# Editing a nanobody against an ArnR1-like winged helix-turn-helix domain

A lysine on a β-strand, flanked by an isoleucine and a phenylalanine, marked the binding site on the target, an ArnR1-like winged helix-turn-helix domain-containing protein from Sulfolobaceae. All structures and outcomes below were computed, and none was confirmed by experiment.

Target sequence: MALFNKRKRDKYDIYHDILKACKNNVGGINKTRLMYSANLTFEVANKYLPLLEKCGLIIRKDNLYFITNKGEEVLQKLTRFKEIKGEMKEIVEKLKEELPH

Starting nanobody: QVQLVQSGGGLVQAGGSLRLSCAASVRSSYILSMGWYRQAPGKQRELVADIIGSAATRYADSGKGRFTISRDNAKNTVYLQMNRLKPEDTAVYYCHAEYYLDGRSEAWGQGTQVTVSS

Predicted starting complex, target first:
């Protein structure tokens, strides 16, 4: 069944992908590579990168982005949240198969 | 205000070693970067080494291969191990941190003299 999905990435998925990209690049990642790695348009990057900086989850230094210790803690929570969302979707799909319409 | 308290330093002969320590008054989760700068008489303050974010380390060319920066997050402390010291390493060494509480700010330690005699 094709899910007619309004499930474009939500903001938590975007935060996750940005933080993950920074974590995977320990020595820092420039904006262009970060956008590629996290699948960001220029508009999305300009919206979300300053928000993550403002919260201290990433730091920009010499045109490179780095994940902070707080960012790593939040990334763990975002990863767990993504797993829980996936489990919930699986349960809903099974219920749809087993329950009357 | 965040305070940075430095320890270590002093006088050592060329070829010797020193270890600098810097403890922050804020938990490591608030620290964005932390590291060391130095200033010799008549010169501008220059980066020696820092730790950016959770794990990135950077070293100035002047100390690369001889200096090692490390951090103990539980103690909110950064260390600079300086080996094979040279007279040109003589300077005042300053701890520096960037941190985020309600906005991005910075702090400097009080400075410690390192003197390397021939």

Numbering is sequential along each chain and follows no antibody scheme. In the starting model, the nanobody's CDR2 lay against target Phe66 to Glu72, CDR3 reached target Lys54 to Lys61, and CDR1 touched target Ile59 and Thr68. Each candidate carried two nanobody edits and was compared with the current lead, initially the starting design.

## I52L and E98Y

Ile52 in CDR2 packed against target Lys61 and Phe66, and Glu98 in CDR3 formed a salt bridge with the same lysine. Computed binding fell sharply. No reliable pose emerged, possibly because tyrosine removed the charge pairing or leucine's different branching fitted poorly.

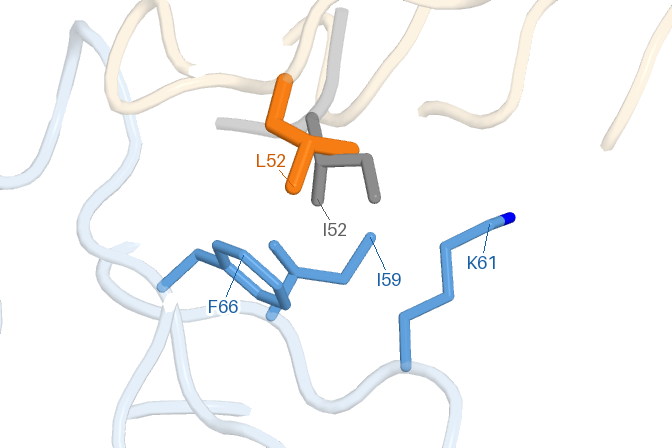
I52L overlaid on the earlier pose near target Ile59, Lys61 and Phe66, with the old side chain gray, the new one orange and target residues blue. The close-ups each come from a single predicted structure, whose polar contacts are dashed; the text counts only contacts that most of the models share.

## S29T and L32K

In CDR1, Ser29 grazed target Asn69, Lys70 and Glu73, while Leu32 rested on target Ile59 and Thr68. The pair was predicted to be strongly deleterious. Thr29 remained peripheral, and Lys32 kept only the Ile59 contact. Placing a charge against this hydrophobic residue may have been costly.

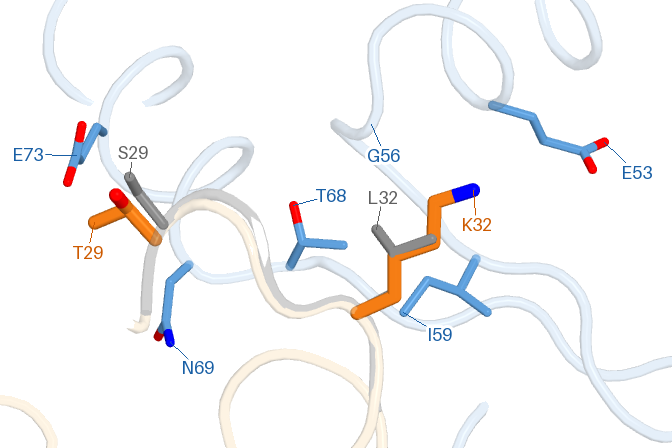
L32K and S29T near target Ile59, Thr68, Asn69 and Glu73.

## S29H and D50W

Ser29 lay at the edge of the site, and Asp50 in CDR2 scarcely reached target Lys61. This candidate ranked lower. His29 hydrogen-bonded to target Glu73 and Trp50 packed on target Lys61 and Phe66, but the nanobody's Ser54 lost its backbone hydrogen bond to target Ile67. The bulky indole may have displaced CDR2.

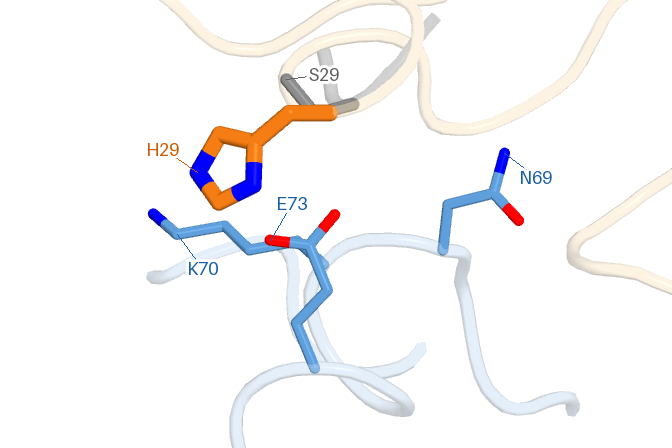
S29H beside target Asn69, Lys70 and Glu73.

## A55V and E98R

Ala55 in CDR2 brushed target Val26, and Glu98 paired with target Lys61. Predicted binding was greatly reduced, and the nanobody could not be placed with confidence. Arginine would set a positive charge against the lysine, a plausible cause, although the valine was not tested separately.

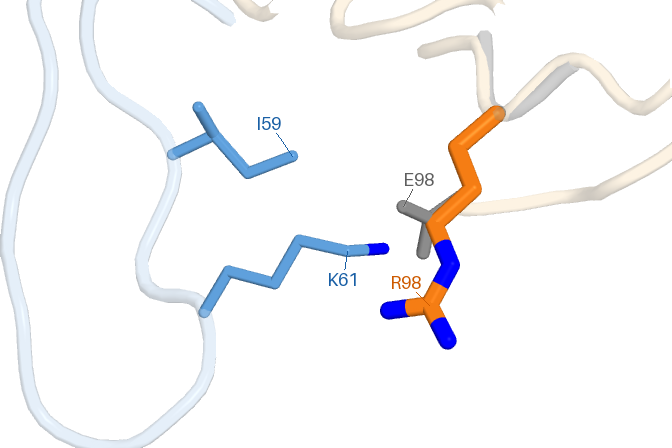
E98R overlaid on the earlier pose beside target Ile59 and Lys61.

## S54R and A56S

Ser54 in CDR2 made a backbone hydrogen bond to target Ile67, packed along Ile67 to Asn69 and hydrogen-bonded to target Glu72. Ala56 lay on target Phe66. The candidate ranked far lower. Ser56 added a hydrogen bond to the backbone of target Val26, but Arg54 lost Thr68, Asn69 and the Glu72 bond, suggesting that it was too long for serine's niche.

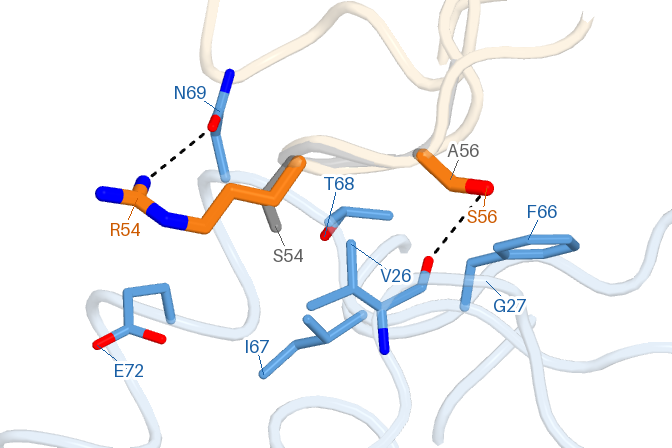
S54R and A56S with target Val26, Phe66, Ile67 and Glu72.

## S54I and R58W

Ser54 hydrogen-bonded to target Glu72, and Arg58 in CDR2 formed a salt bridge with target Asp62 close to Lys61. Computed binding went down steeply. Ile54 kept the backbone bond and reached target Val26, but had no hydroxyl for Glu72, while Trp58 found no stable contact. The extra packing apparently could not replace the polar interactions.

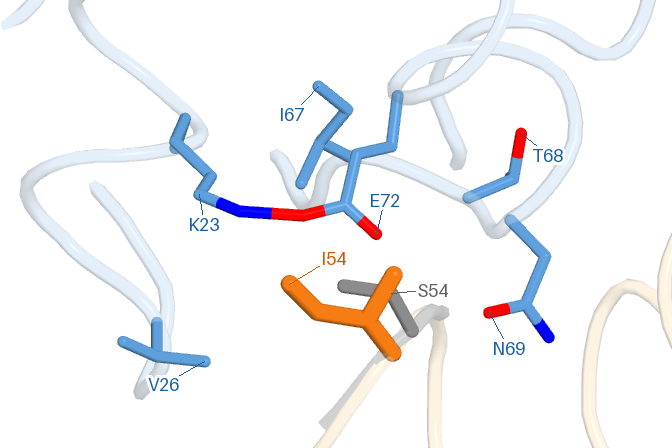
S54I among target Val26, Ile67, Thr68, Asn69 and Glu72.

## G53D and R58L

Gly53 in CDR2 skimmed target Ile59 and Phe66 to Thr68, and Arg58 paired with target Asp62. Predicted binding was essentially unchanged, so the current lead stayed. Asp53 hydrogen-bonded to target Asn69, Leu58 packed on target Lys61, and the nanobody's Asp50 formed a salt bridge with that lysine. These gains may have offset losing the Asp62 bridge and the backbone bond to target Ile67.

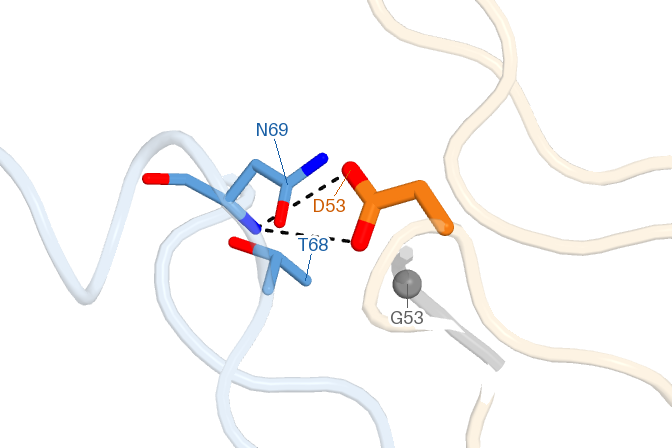
G53D beside target Thr68 and Asn69, with the old binder overlaid on the new pose.

## S28I and Y100H

Ser28 in CDR1 made only glancing contact with target Asn69. Tyr100 in CDR3 packed on target Lys54, Cys55 and Gly56 and hydrogen-bonded to the Lys54 backbone. Predicted binding was improved, and both edits entered the current lead. Ile28 packed on Asn69, while His100 retained all of tyrosine's contacts. Either the added packing or a better fit of the smaller ring at the helix end could have helped.

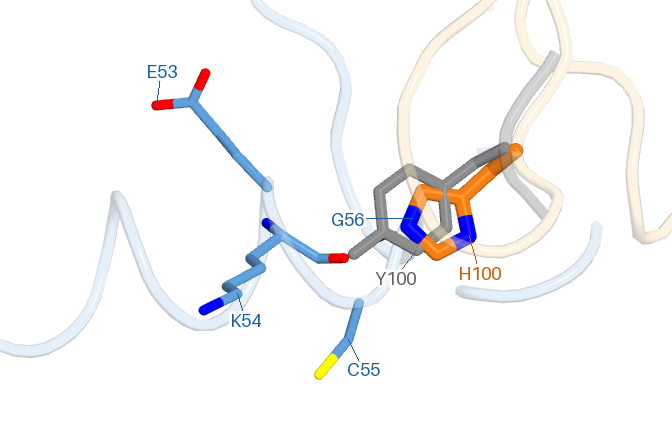
Y100H against target Glu53, Lys54, Cys55 and Gly56.

## I52P and R104K

Ile52 sat on target Lys61 and Phe66, while Arg104 in CDR3 packed on target Ile59 and hydrogen-bonded to the backbone of target Arg60. The edits were predicted to be severely deleterious and left the pose uncertain. Proline may have distorted CDR2, and lysine, despite its charge, lacks arginine's reach and hydrogen-bonding geometry.

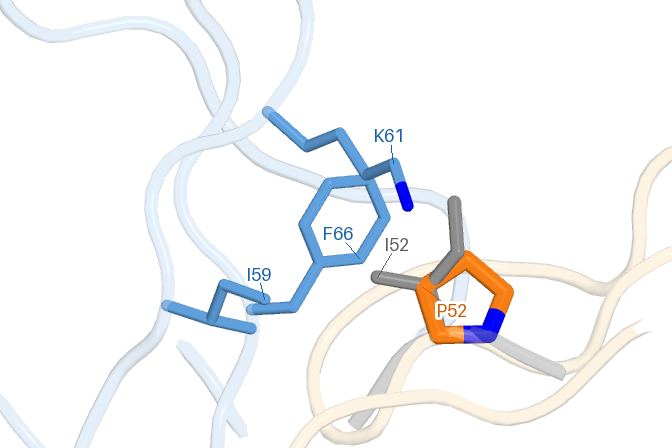
I52P overlaid on the earlier pose near target Ile59, Lys61 and Phe66.

## S29V and A56I

Ser29 hovered near target Lys70, and Ala56 touched target Phe66. Computed binding dropped substantially. Val29 packed on Lys70 and Ile56 extended to target Val26 and Gly27, yet the nanobody's Arg104 lost its bond to target Arg60. The added bulk may have shifted the nanobody.

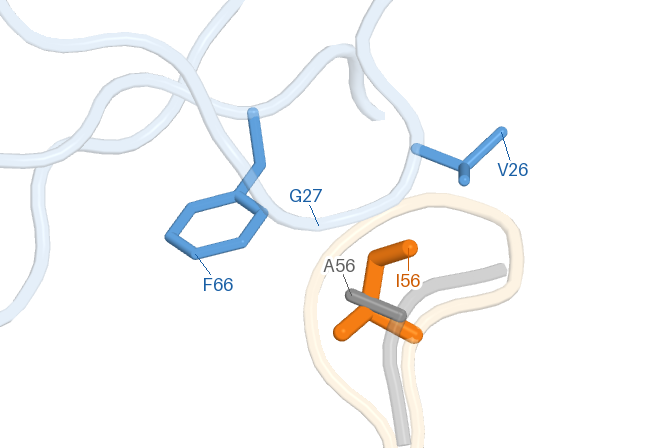
A56I with target Val26, Gly27 and Phe66.

## S29R and I52V

Ser29 was barely engaged with target Lys70 and Glu73, whereas Ile52 packed on target Lys61 and Phe66. The candidate ranked higher and became the current lead, carrying both edits forward. Arg29 packed on both helix residues and formed a salt bridge with Glu73, which probably outweighed its proximity to the positive Lys70. Val52 preserved isoleucine's contacts with one carbon fewer; its share of the gain was not isolated.

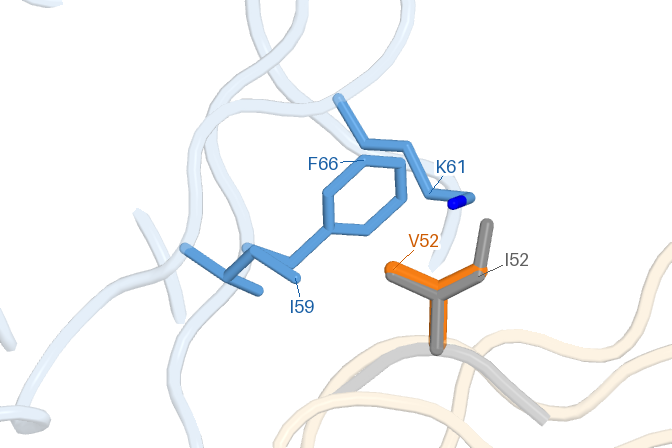
I52V against target Ile59, Lys61 and Phe66.

## S33H and G53Y

Ser33 in CDR1 lightly touched target Ile59 and Lys61, and Gly53 lay near target Phe66 to Asn69. Predicted binding was much reduced, with no dependable pose. Two rings may have needed more room than these positions offered.

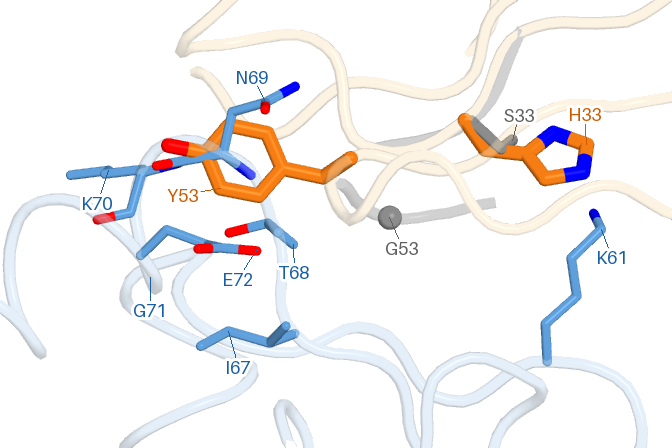
G53Y and S33H overlaid on the earlier pose near target Lys61 and Ile67 to Glu72.

## V52W and S54D

Val52 contacted target Lys61 and Phe66, and Ser54 bonded to target Ile67 and Glu72. This pair ranked far below the current lead and gave no trustworthy complex. Tryptophan probably crowded the strands, and aspartate would have faced the like charge of Glu72.

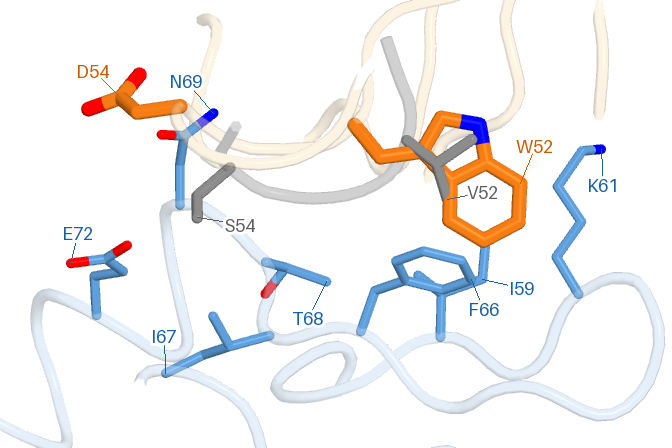
S54D and V52W overlaid on the earlier pose with target Lys61, Phe66, Ile67 and Glu72.

## S54G and R104V

Ser54 held target Ile67 and Glu72, while Arg104 held target Ile59 and Arg60. Computed binding went down markedly. Gly54 only grazed Ile67, Val104 made faint contacts with target Glu53 to Gly56, and the nanobody's Tyr30 replaced Arg29 at target Lys70 and Glu73. Removing two anchors seemingly let the interface slip.

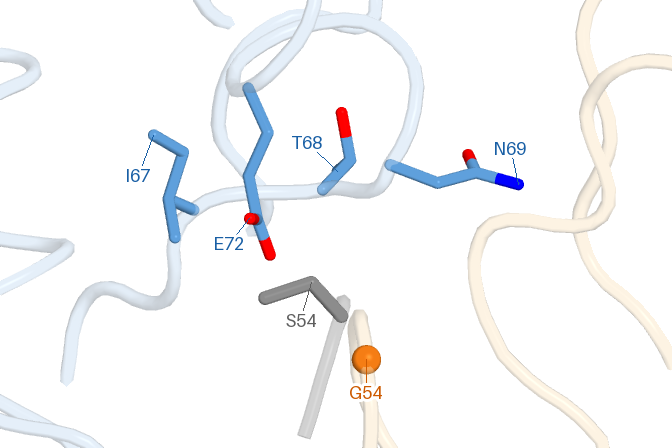
S54G near target Ile67, Thr68, Asn69 and Glu72.

## A56L and R104Y

Ala56 packed on target Phe66, and Arg104 bonded to the backbone of target Arg60. The combination was predicted to be highly deleterious. Leu56 gained no partner beyond Phe66, and Tyr104 made no lasting contact, so losing arginine's interactions was a likely contributor.

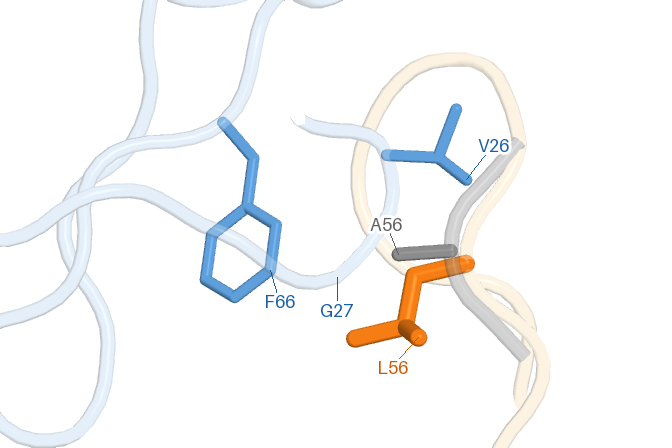
A56L beside target Val26, Gly27 and Phe66.

## V52M and S54T

Val52 rested against target Lys61 and Phe66, and Ser54 sat between target Ile67 and Glu72. Predicted binding was sharply reduced, and no convincing pose was found. Threonine kept a hydroxyl, but its extra methyl or methionine's length may have exceeded the available space.

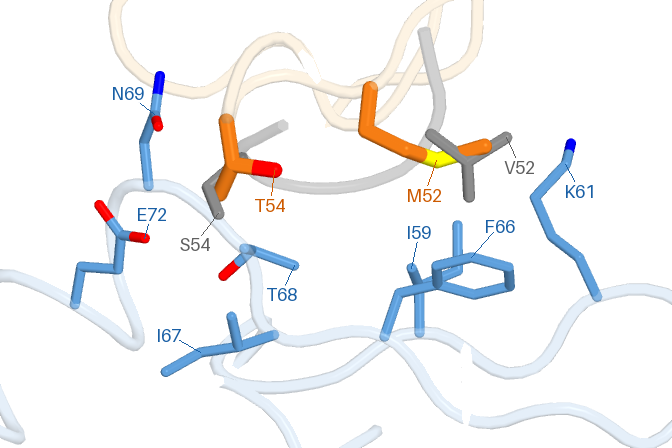
S54T and V52M overlaid on the earlier pose with target Lys61, Phe66, Ile67 and Glu72.

## I28Q and D50Y

In the current lead, Ile28 only brushed target Asn69, as Asp50 did target Lys61. The candidate ranked much lower. Gln28 made a backbone hydrogen bond to Asn69, while Tyr50 packed on Lys61 and hydrogen-bonded to target Asp62. The nanobody's Arg58 lost its packing on Lys61, and an acid near that lysine was gone, but the contacts did not explain so large a decline.

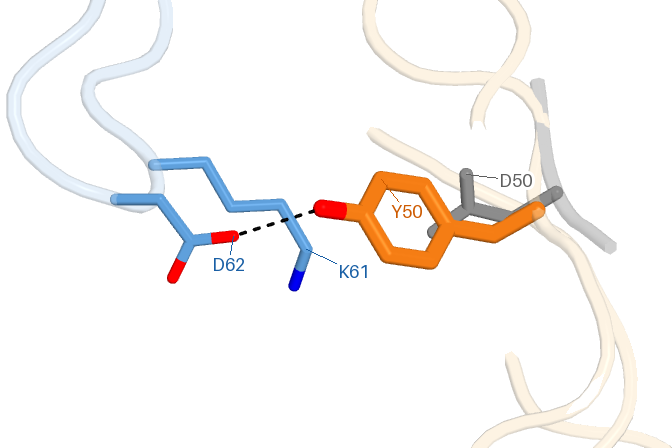
D50Y with target Lys61 and Asp62.

## S33D and S54H

Ser33 lay just within reach of target Lys61, and Ser54 hydrogen-bonded to target Glu72. Computed binding fell considerably. Asp33 formed a salt bridge with Lys61, but His54 traded the Glu72 bond for one to target Asn69, and the nanobody's Arg104 lost its bond to target Arg60. The new charge pair apparently could not compensate.

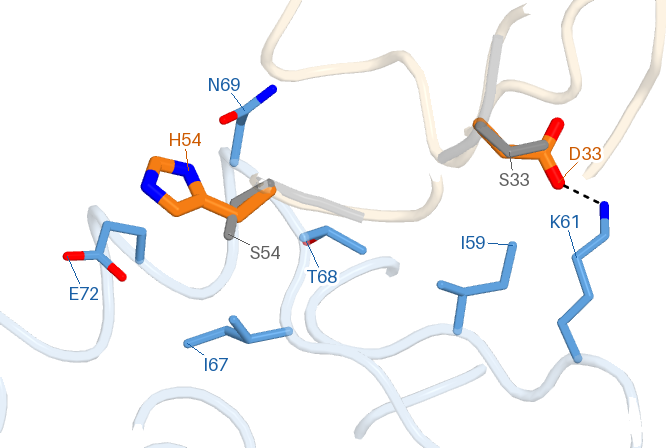
S54H and S33D with target Lys61, Ile67, Asn69 and Glu72.

## The final design and what the target favors

The best design combined S28I, S29R, I52V and Y100H. It ranked far higher than the start, with a confidently predicted interface.

Final nanobody: QVQLVQSGGGLVQAGGSLRLSCAASVRIRYILSMGWYRQAPGKQRELVADIVGSAATRYADSGKGRFTISRDNAKNTVYLQMNRLKPEDTAVYYCHAEYHLDGRSEAWGQGTQVTVSS

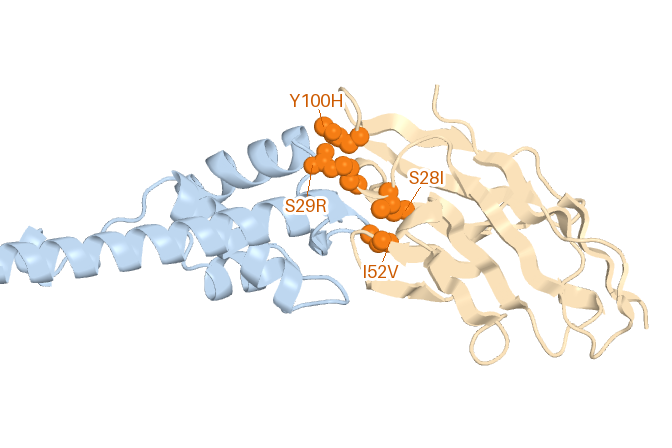
The final complex, with the target pale blue, the nanobody pale orange and side chains that differ from the start as orange spheres.

Because edits came in pairs, single-position preferences remain inferences. The predictions favored compact CDR2 side chains: valine or isoleucine at 52 and alanine at 56 against target Phe66, and serine at 54, bonded to target Ile67 and Glu72. Every candidate that replaced this serine ranked far lower.

Elsewhere, the predictions favored Glu98 opposite target Lys61, hydrophobic Leu32 on target Ile59, and Arg104 bonded to the backbone of target Arg60. The salt bridge from Arg58 to target Asp62 appeared replaceable when other contacts compensated. Gains came with Arg29 facing target Glu73, Ile28 near target Asn69, and His100 at the helix end around target Lys54.

The models argued against aromatic rings at nanobody positions 50, 52 and 53, larger side chains at 56, and positive charge at 32 or 98. New contacts generally did not improve predicted binding when the hydrogen bonds of Ser54 or Arg104 were lost.